# Fitting an antibody to a fungal LYR protein

The binder, an antibody Fv, covered a surface of helices and adjoining loops on a Complex 1 LYR protein domain-containing protein from Agaricomycetes. Aromatic and aliphatic side chains lay there beside glutamines and arginines.

Target: MSGRHSGLQREVLSLYRRALRMVNSKPEPARPKFLLYVRHAFRTQATAVSPRNISAIEHILRRGRRQLEMYEDSKVRDCWVSKEMLQWGVHNPGRRNKHQPPAEIPS

Starting design: VH: EVQLVESGGGLVQPGGSLRLSCAASGFTYSPVEIHWVRQAPGKGLEWVARIFVITGITRYADSVKGRFTISADTSKNTAYLQMNSLRAEDTAVYYCSRHVLPLFSTVVVWGQGTLVTVSS VL: DIQMTQSPSSLSASVGDRVTITCRASQDIDYDLAWYQQKPGKAPKLLIYSAFILYSGVPSRFSGSRSGTDFTLTISSLQPEDFATYYCQQDYSPPLTFGQGTKVEIK

Predicted structure:
């Protein structure tokens, strides 16, 4: 329960910070969509999985890193958000967004 | 939501060619794969081809290599399957599917399919 | 090419039954396996991805598991809308092969 569990948590936090840097690299009009994508992923997908199988969690993190590398490509300039993600965003407004344009502006 | 509409199916003679289209109503430049999957009458699903839209990297099933070409035009939100040297065994309903790759998950949308019949 | 051997090819079951469908990969494919449901005249619907992750909107009676190269789809209590054909597909390495399918019929 000790070292391995906290190591995975640190990996999740490190990946989250990298994903936020990816958001800030995107064209300003698209950043709200990318931020919603990232927040939804880390709040509903990465942290909602509580399997007893550590190797499955490690697979999810490997997959997440590969996917983030694709998003970091400068040719990726926009993304699509589903109605489910939009509704989730309404009920889960951003917090501590002082360093995050444009989620900071309307709040 | 994104909706996919296939078109271009029809009757064609062996050795002929046909181009299928897969148009999206709300396409984006996010990391997206487009797949073609076919199903012969009364048979199972067969994966045909994939394109990773951003890089243009393509992969094909062995049964279609050298005869089929998948492509995408992001300005038109449309993917294509160019089918050459058609054979009777290519007769199938052809589905396109769009796989958006959000972190830790996936979003998959399928079209309704378009019928290709290869018969003399 | 990776072969996906699905069993059984068909089964008959009653509403409320537990149904188990298996899929065996010819080599290690990690957790890179999807389960699809298809009804006549309709496109396939994704049920499970990464072997065990439930796709959004899919009822919780569906679940997936992995043991080595053996993968299982389970329907804990079969409902009338679950009579369909089910396919596994590996997403590890192209060509992204499907199993031959399992038809679930009303007993």

All structures and binding outcomes described here were computed, not measured. Numbering runs sequentially along each chain, rather than by an antibody convention. Each variant was made from, and compared with, the best design so far, called the incumbent.

## Heavy-chain Leu101→Glu

Leu101, in CDR-H3, rested against target Met70 and made a backbone hydrogen bond to target Tyr71. The variant ranked better and became the incumbent. Glutamate still reached Met70 while adding a salt bridge to target Arg63 and a hydrogen bond to target Gln67, suggesting that a carboxylate suited this polar edge.

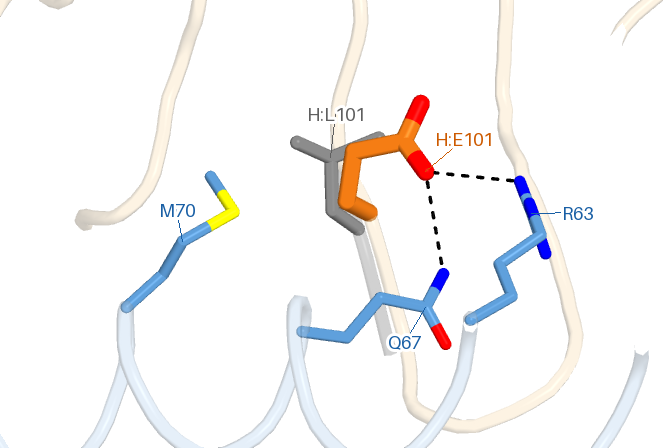
Heavy-chain Leu101→Glu, with the old side chain gray, the new one orange, and target Arg63, Gln67 and Met70 blue. Here and below, any dashes link polar atoms that lie close in one sampled model; some don't hold up in repeat predictions, and the text doesn't count them.

## Heavy-chain Glu101→Arg + Leu103→Met + Ser105→Ile

Glu101 paired with target Arg63, Leu103 touched target Ala41, Gln67 and Leu68, and Ser105 made backbone hydrogen bonds to target Arg63 and Gln67. The modelled interaction got much weaker. Met103 found hydrophobic partners, but Arg101 brought positive charge beside Arg63 and Ile105 lost both backbone bonds. Repulsion and lost hydrogen bonding probably contributed.

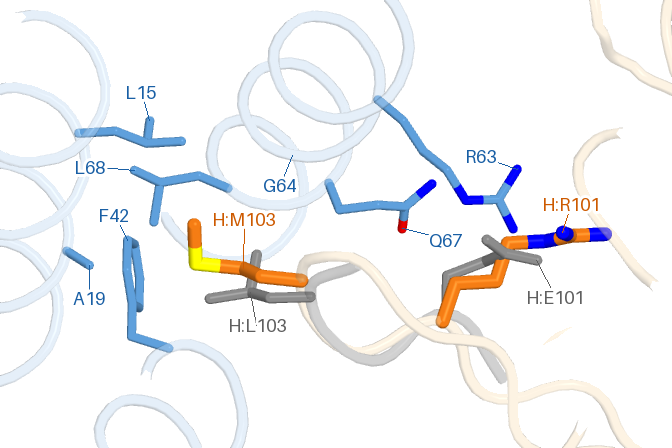
Heavy-chain Leu103→Met + Glu101→Arg near target Leu15, Phe42, Arg63, Gln67 and Leu68.

## Light-chain Ile53→Leu

Ile53, in CDR-L2, leaned on target Ile60. The ranking hardly moved, and the incumbent stayed. Leucine made no lasting target contact, so this packing apparently mattered little.

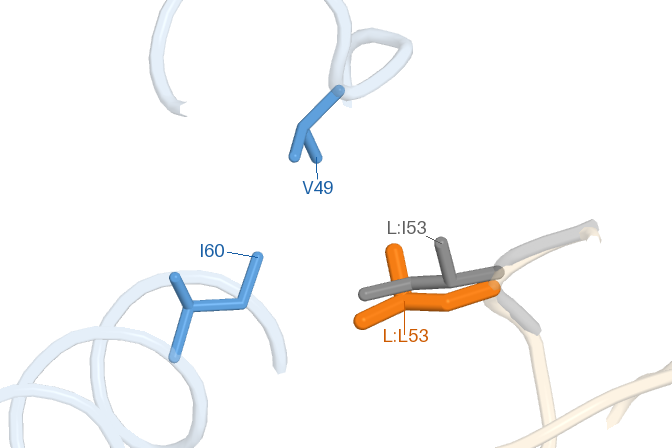
Light-chain Ile53→Leu near target Val49 and Ile60.

## Heavy-chain Phe104→Leu + Ser105→Pro

Phe104 occupied a pocket lined by target Leu15, Ala41, Phe42, Gln45, Ile60 and Gly64. Both it and Ser105 made backbone hydrogen bonds to target Gln67. A large predicted loss followed. Leu104 reached only part of the pocket, Pro105 lay against target His40 and Ala41, and the backbone bonds disappeared. Either the smaller side chain or proline's restricted backbone could have been responsible.

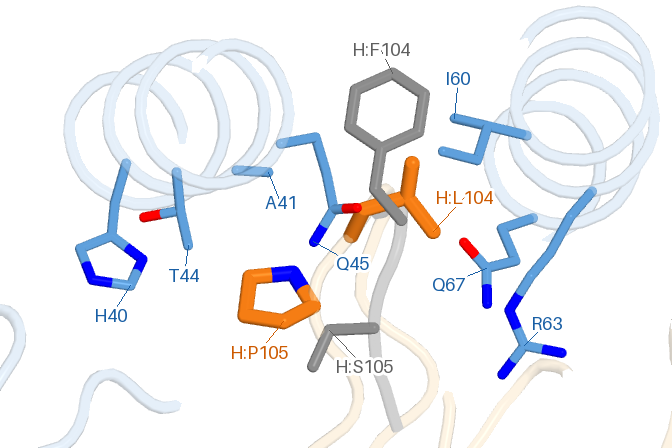
Heavy-chain Phe104→Leu + Ser105→Pro with target His40, Ala41, Gln45, Ile60 and Gln67.

## Heavy-chain Glu33→Tyr + light-chain Phe52→Leu

Glu33, in CDR-H1, only grazed target Met70, while light-chain Phe52 covered target Val49, Ala56 and Ile60. The variant was more likely to bind, by the model, and both edits were kept. Tyr33 settled against Met70, as did heavy-chain Phe52, whereas light-chain Leu52 retained only Val49. Aromatic packing around the methionine may have outweighed the lost contacts, though neither edit was tested alone.

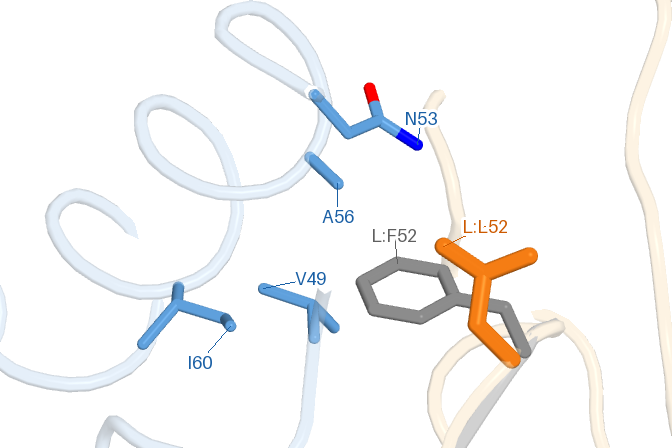
Light-chain Phe52→Leu with target Val49, Asn53, Ala56 and Ile60.

## Heavy-chain Pro31→Ser + Tyr33→Glu + Glu101→Leu

All three old residues touched target Met70. Pro31 also met target Tyr71 and Val76, and Glu101 bonded to target Arg63 and Gln67. This combination ranked far worse. Ser31 kept only Tyr71, Glu33 had no stable partner, and Leu101 could not replace the carboxylate's bonds. Uncovering Met70 while removing polar pairing was a plausible cause.

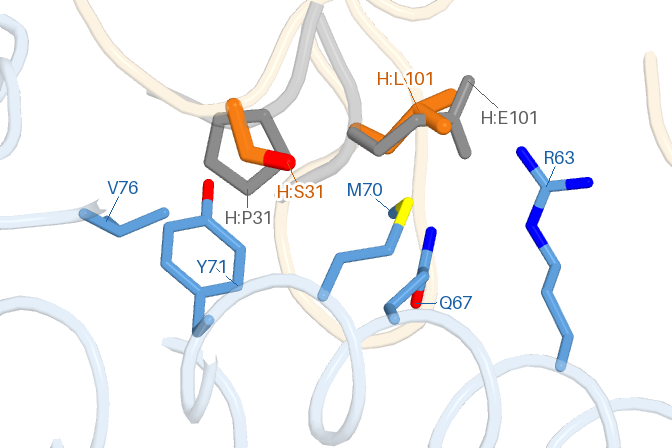
Heavy-chain Glu101→Leu + Pro31→Ser around target Arg63, Gln67, Met70, Tyr71 and Val76.

## Heavy-chain Tyr33→Arg + Ser105→Val

Tyr33 lay on target Met70, and Ser105 made backbone bonds to target Arg63 and Gln67. The predicted loss was large. Arg33 made no persistent contact, and Val105 kept only the Gln67 bond. A charged side chain probably suited Met70 poorly, and branched valine may have strained the loop.

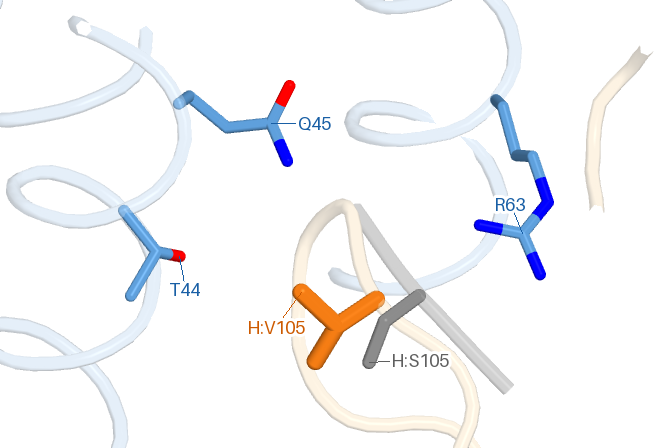
Heavy-chain Ser105→Val beside target Thr44, Gln45 and Arg63.

## Heavy-chain Phe104→Tyr + light-chain Tyr31→Leu + light-chain Ser50→Thr

Phe104 filled its pocket, Tyr31 in CDR-L1 spanned target Ser55, Ala56 and His59, and Ser50 in CDR-L2 hydrogen-bonded to His59. By the model, binding became much less likely. Tyr104 kept the pocket contacts and added target Leu61, Leu31 retained only His59, and Thr50 bonded to target Arg63. Burying a hydroxyl may have been costly, but so may the light-chain changes.

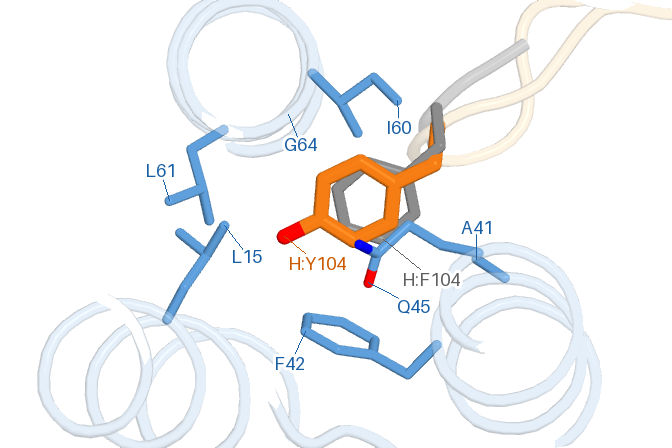
Heavy-chain Phe104→Tyr among target Leu15, Phe42, Ile60 and Leu61.

## Heavy-chain Ser30→Ile + Val100→Ile + Pro102→Leu

Ser30 hydrogen-bonded to the backbone of target Trp80, Val100 had no consistent partner, and Pro102 touched target Tyr37. The modelled interaction got stronger, and this variant became the incumbent. Ile100 and Leu102 both reached Trp80, while Ile30 lay along target Asp78 and Cys79. Heavy-chain Tyr29 gained backbone pairing with target Arg77 and Asp78. Together, the edits seemed to engage this target loop well enough to offset the loss of heavy-chain Glu101's salt bridge.

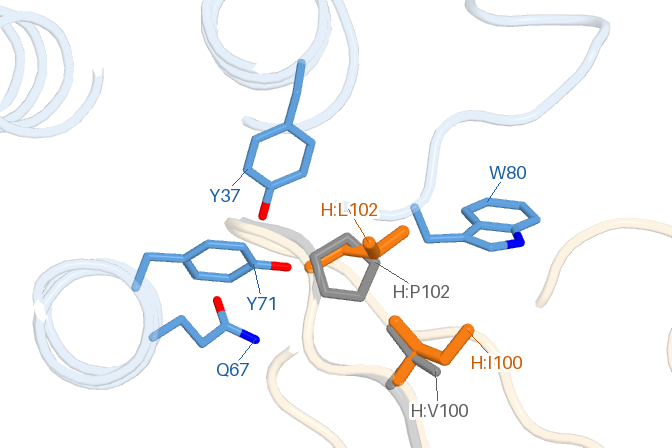
Heavy-chain Pro102→Leu + Val100→Ile with target Tyr37, Gln67, Tyr71 and Trp80.

## Heavy-chain Phe104→Ile + heavy-chain Val107→Phe + light-chain Ser50→Ile

Phe104 sat in the pocket, Val107 touched target Trp80, and Ser50 bonded to target His59. The variant ranked far worse. The binder shifted on the target, with Phe107 adding target Tyr37 and Met85 and Ile50 meeting target Arg63. Ile104 kept only target Gln45 and Ile60, and the new packing probably could not repay a largely vacated pocket.

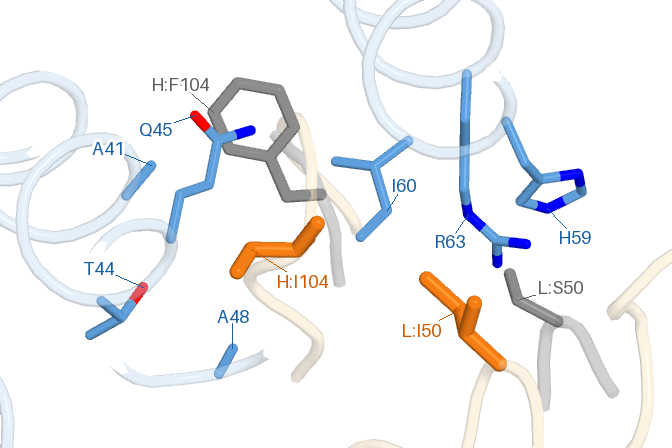
Heavy-chain Phe104→Ile + light-chain Ser50→Ile near target Gln45, His59, Ile60 and Arg63.

## Heavy-chain Phe104→Leu + light-chain Tyr31→Asn

Phe104 spanned the pocket, and Tyr31 combined packing with a hydrogen bond to target Ser55. The result was a large predicted loss. Leu104 kept its backbone bond but packed only against target Phe42, and Asn31 touched only target His59. Both smaller residues apparently covered too little of the surface left by the rings.

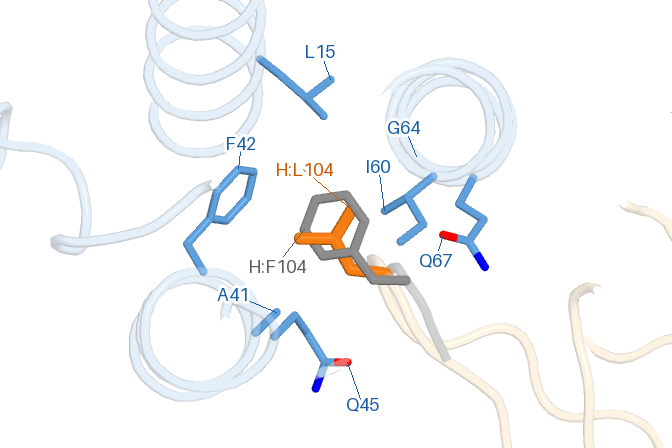
Heavy-chain Phe104→Leu among target Leu15, Phe42, Ile60 and Gln67.

## Heavy-chain Leu102→Tyr + light-chain Ile53→Val

Leu102 bridged target Tyr37 and Trp80, and Ile53 now touched target Ala48, Val49 and Ile60. The modelled interaction weakened. Tyr102 exchanged Trp80 for target Met85, and Val53 kept only Ala48. Since losing contact at light-chain position 53 had earlier been tolerated, the tyrosine was the likelier cause, though it was not isolated.

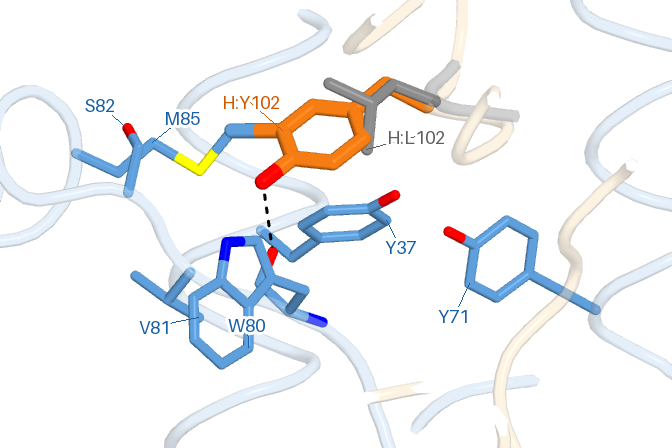
Heavy-chain Leu102→Tyr beside target Tyr37, Trp80 and Met85.

## Heavy-chain Phe52→Tyr + light-chain Asp32→Arg + light-chain Tyr49→Arg

Phe52, in CDR-H2, touched target Met70, Asp32 formed a salt bridge with target Arg66, and framework Tyr49 had no regular contact. Predicted binding was essentially unchanged, so the incumbent remained. Tyr52 kept Met70, while Arg32 lost the bridge and approached positively charged target Arg63. A hydrogen bond from Arg49 to target Gln45 and the restored salt bridge of heavy-chain Glu101 may have compensated.

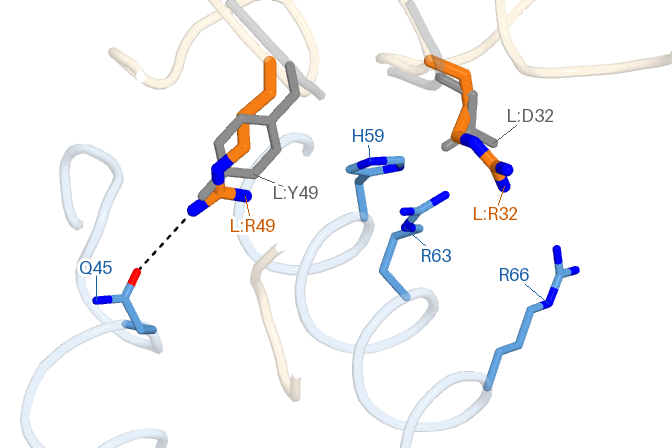
Light-chain Asp32→Arg + Tyr49→Arg with target Gln45, His59, Arg63 and Arg66.

## Heavy-chain Ile54→Val + light-chain Ser50→Gly

Ile54, in CDR-H2, rested on target Asp73, Lys75 and Val76, and Ser50 bonded to target His59. The pair ranked worse. Valine no longer reached Asp73, and glycine, lacking a hydroxyl, merely brushed His59. Either shortening could explain the result.

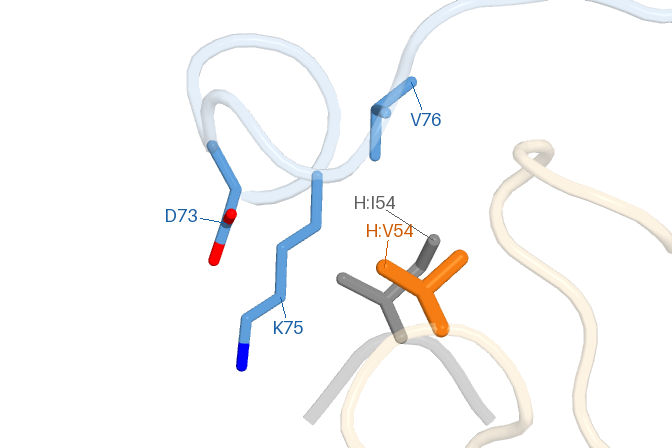
Heavy-chain Ile54→Val near target Asp73, Lys75 and Val76.

## Heavy-chain Tyr29→Ser + Ile30→Leu

Tyr29 paired backbone to backbone with target Arg77 and Asp78, and Ile30 touched target Asp78 and Cys79. The variant ranked about level and was not adopted. Both replacements preserved these contacts, presumably because backbone bonds needed no ring and leucine resembled isoleucine.

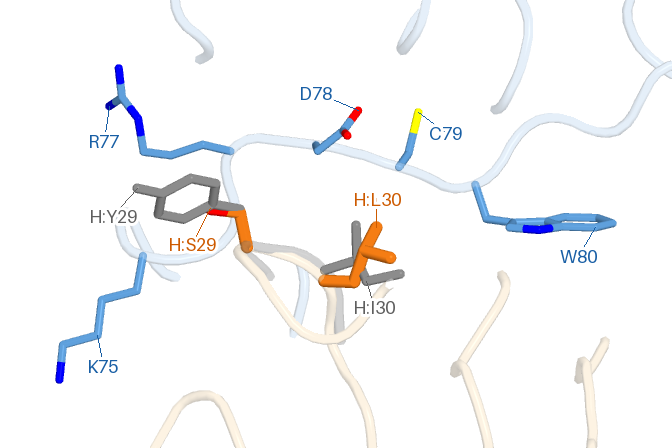
Heavy-chain Tyr29→Ser + Ile30→Leu along target Arg77, Asp78, Cys79 and Trp80.

## Heavy-chain Glu101→Leu + light-chain Ser50→Gly + light-chain Leu52→Ser

Glu101 hydrogen-bonded to target Gln67 and Ser50 to target His59, while Leu52 touched target Val49. The model made this variant less likely to bind. Leu101 still met target Met70 and Tyr71, but those three side-chain interactions vanished, as did the backbone bond from heavy-chain Phe104 to Gln67. Several losses probably added up.

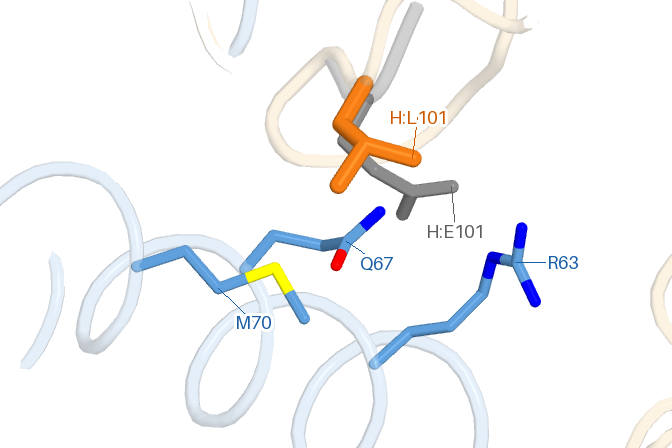
Heavy-chain Glu101→Leu with target Arg63, Gln67 and Met70.

## The resulting design

The best design ranked far better than the start. It carried heavy-chain Ser30→Ile + Glu33→Tyr + Val100→Ile + Leu101→Glu + Pro102→Leu, together with light-chain Phe52→Leu.

Final design: VH: EVQLVESGGGLVQPGGSLRLSCAASGFTYIPVYIHWVRQAPGKGLEWVARIFVITGITRYADSVKGRFTISADTSKNTAYLQMNSLRAEDTAVYYCSRHIELLFSTVVVWGQGTLVTVSS VL: DIQMTQSPSSLSASVGDRVTITCRASQDIDYDLAWYQQKPGKAPKLLIYSALILYSGVPSRFSGSRSGTDFTLTISSLQPEDFATYYCQQDYSPPLTFGQGTKVEIK

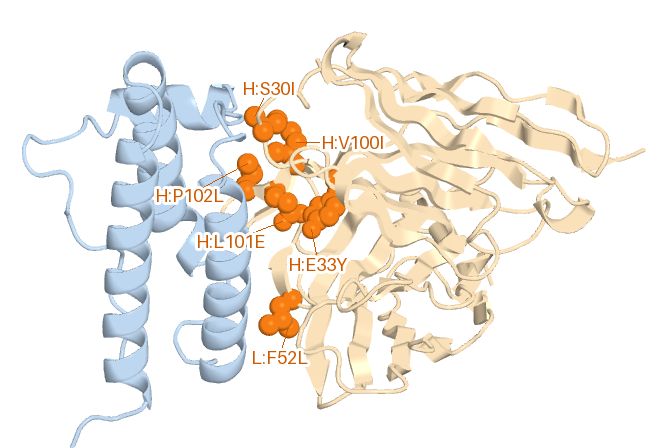
The final complex, with the target pale blue, the binder pale orange, and side chains that differ from the start as orange spheres.

## What this target wants from a binder

The predictions favored an interface centred on CDR-H3, with heavy-chain Phe104 in the pocket between target helices and the loop's backbone hydrogen-bonded to target Gln67. Every variant replacing Phe104 or heavy-chain Ser105 brought a large predicted loss, although each included other edits.

Around that centre, the favored heavy chain placed glutamate at 101 near target Arg63 and Gln67, the only gain traced to a single edit. It surrounded target Met70 with Pro31 and aromatic rings at 33 and 52, met target Trp80 with aliphatic side chains at 100 and 102, and kept Ile54 on the target loop. The favored light chain retained Tyr31 and the small hydroxyl of Ser50 beside target His59.

Heavy-chain positions 29 and 30 and light-chain position 53 tolerated some change. The predictions argued against underfilling the pocket or adding a hydroxyl to it, placing charge at heavy-chain 33 or arginine at heavy-chain 101, and putting proline or β-branched residues at heavy-chain 105.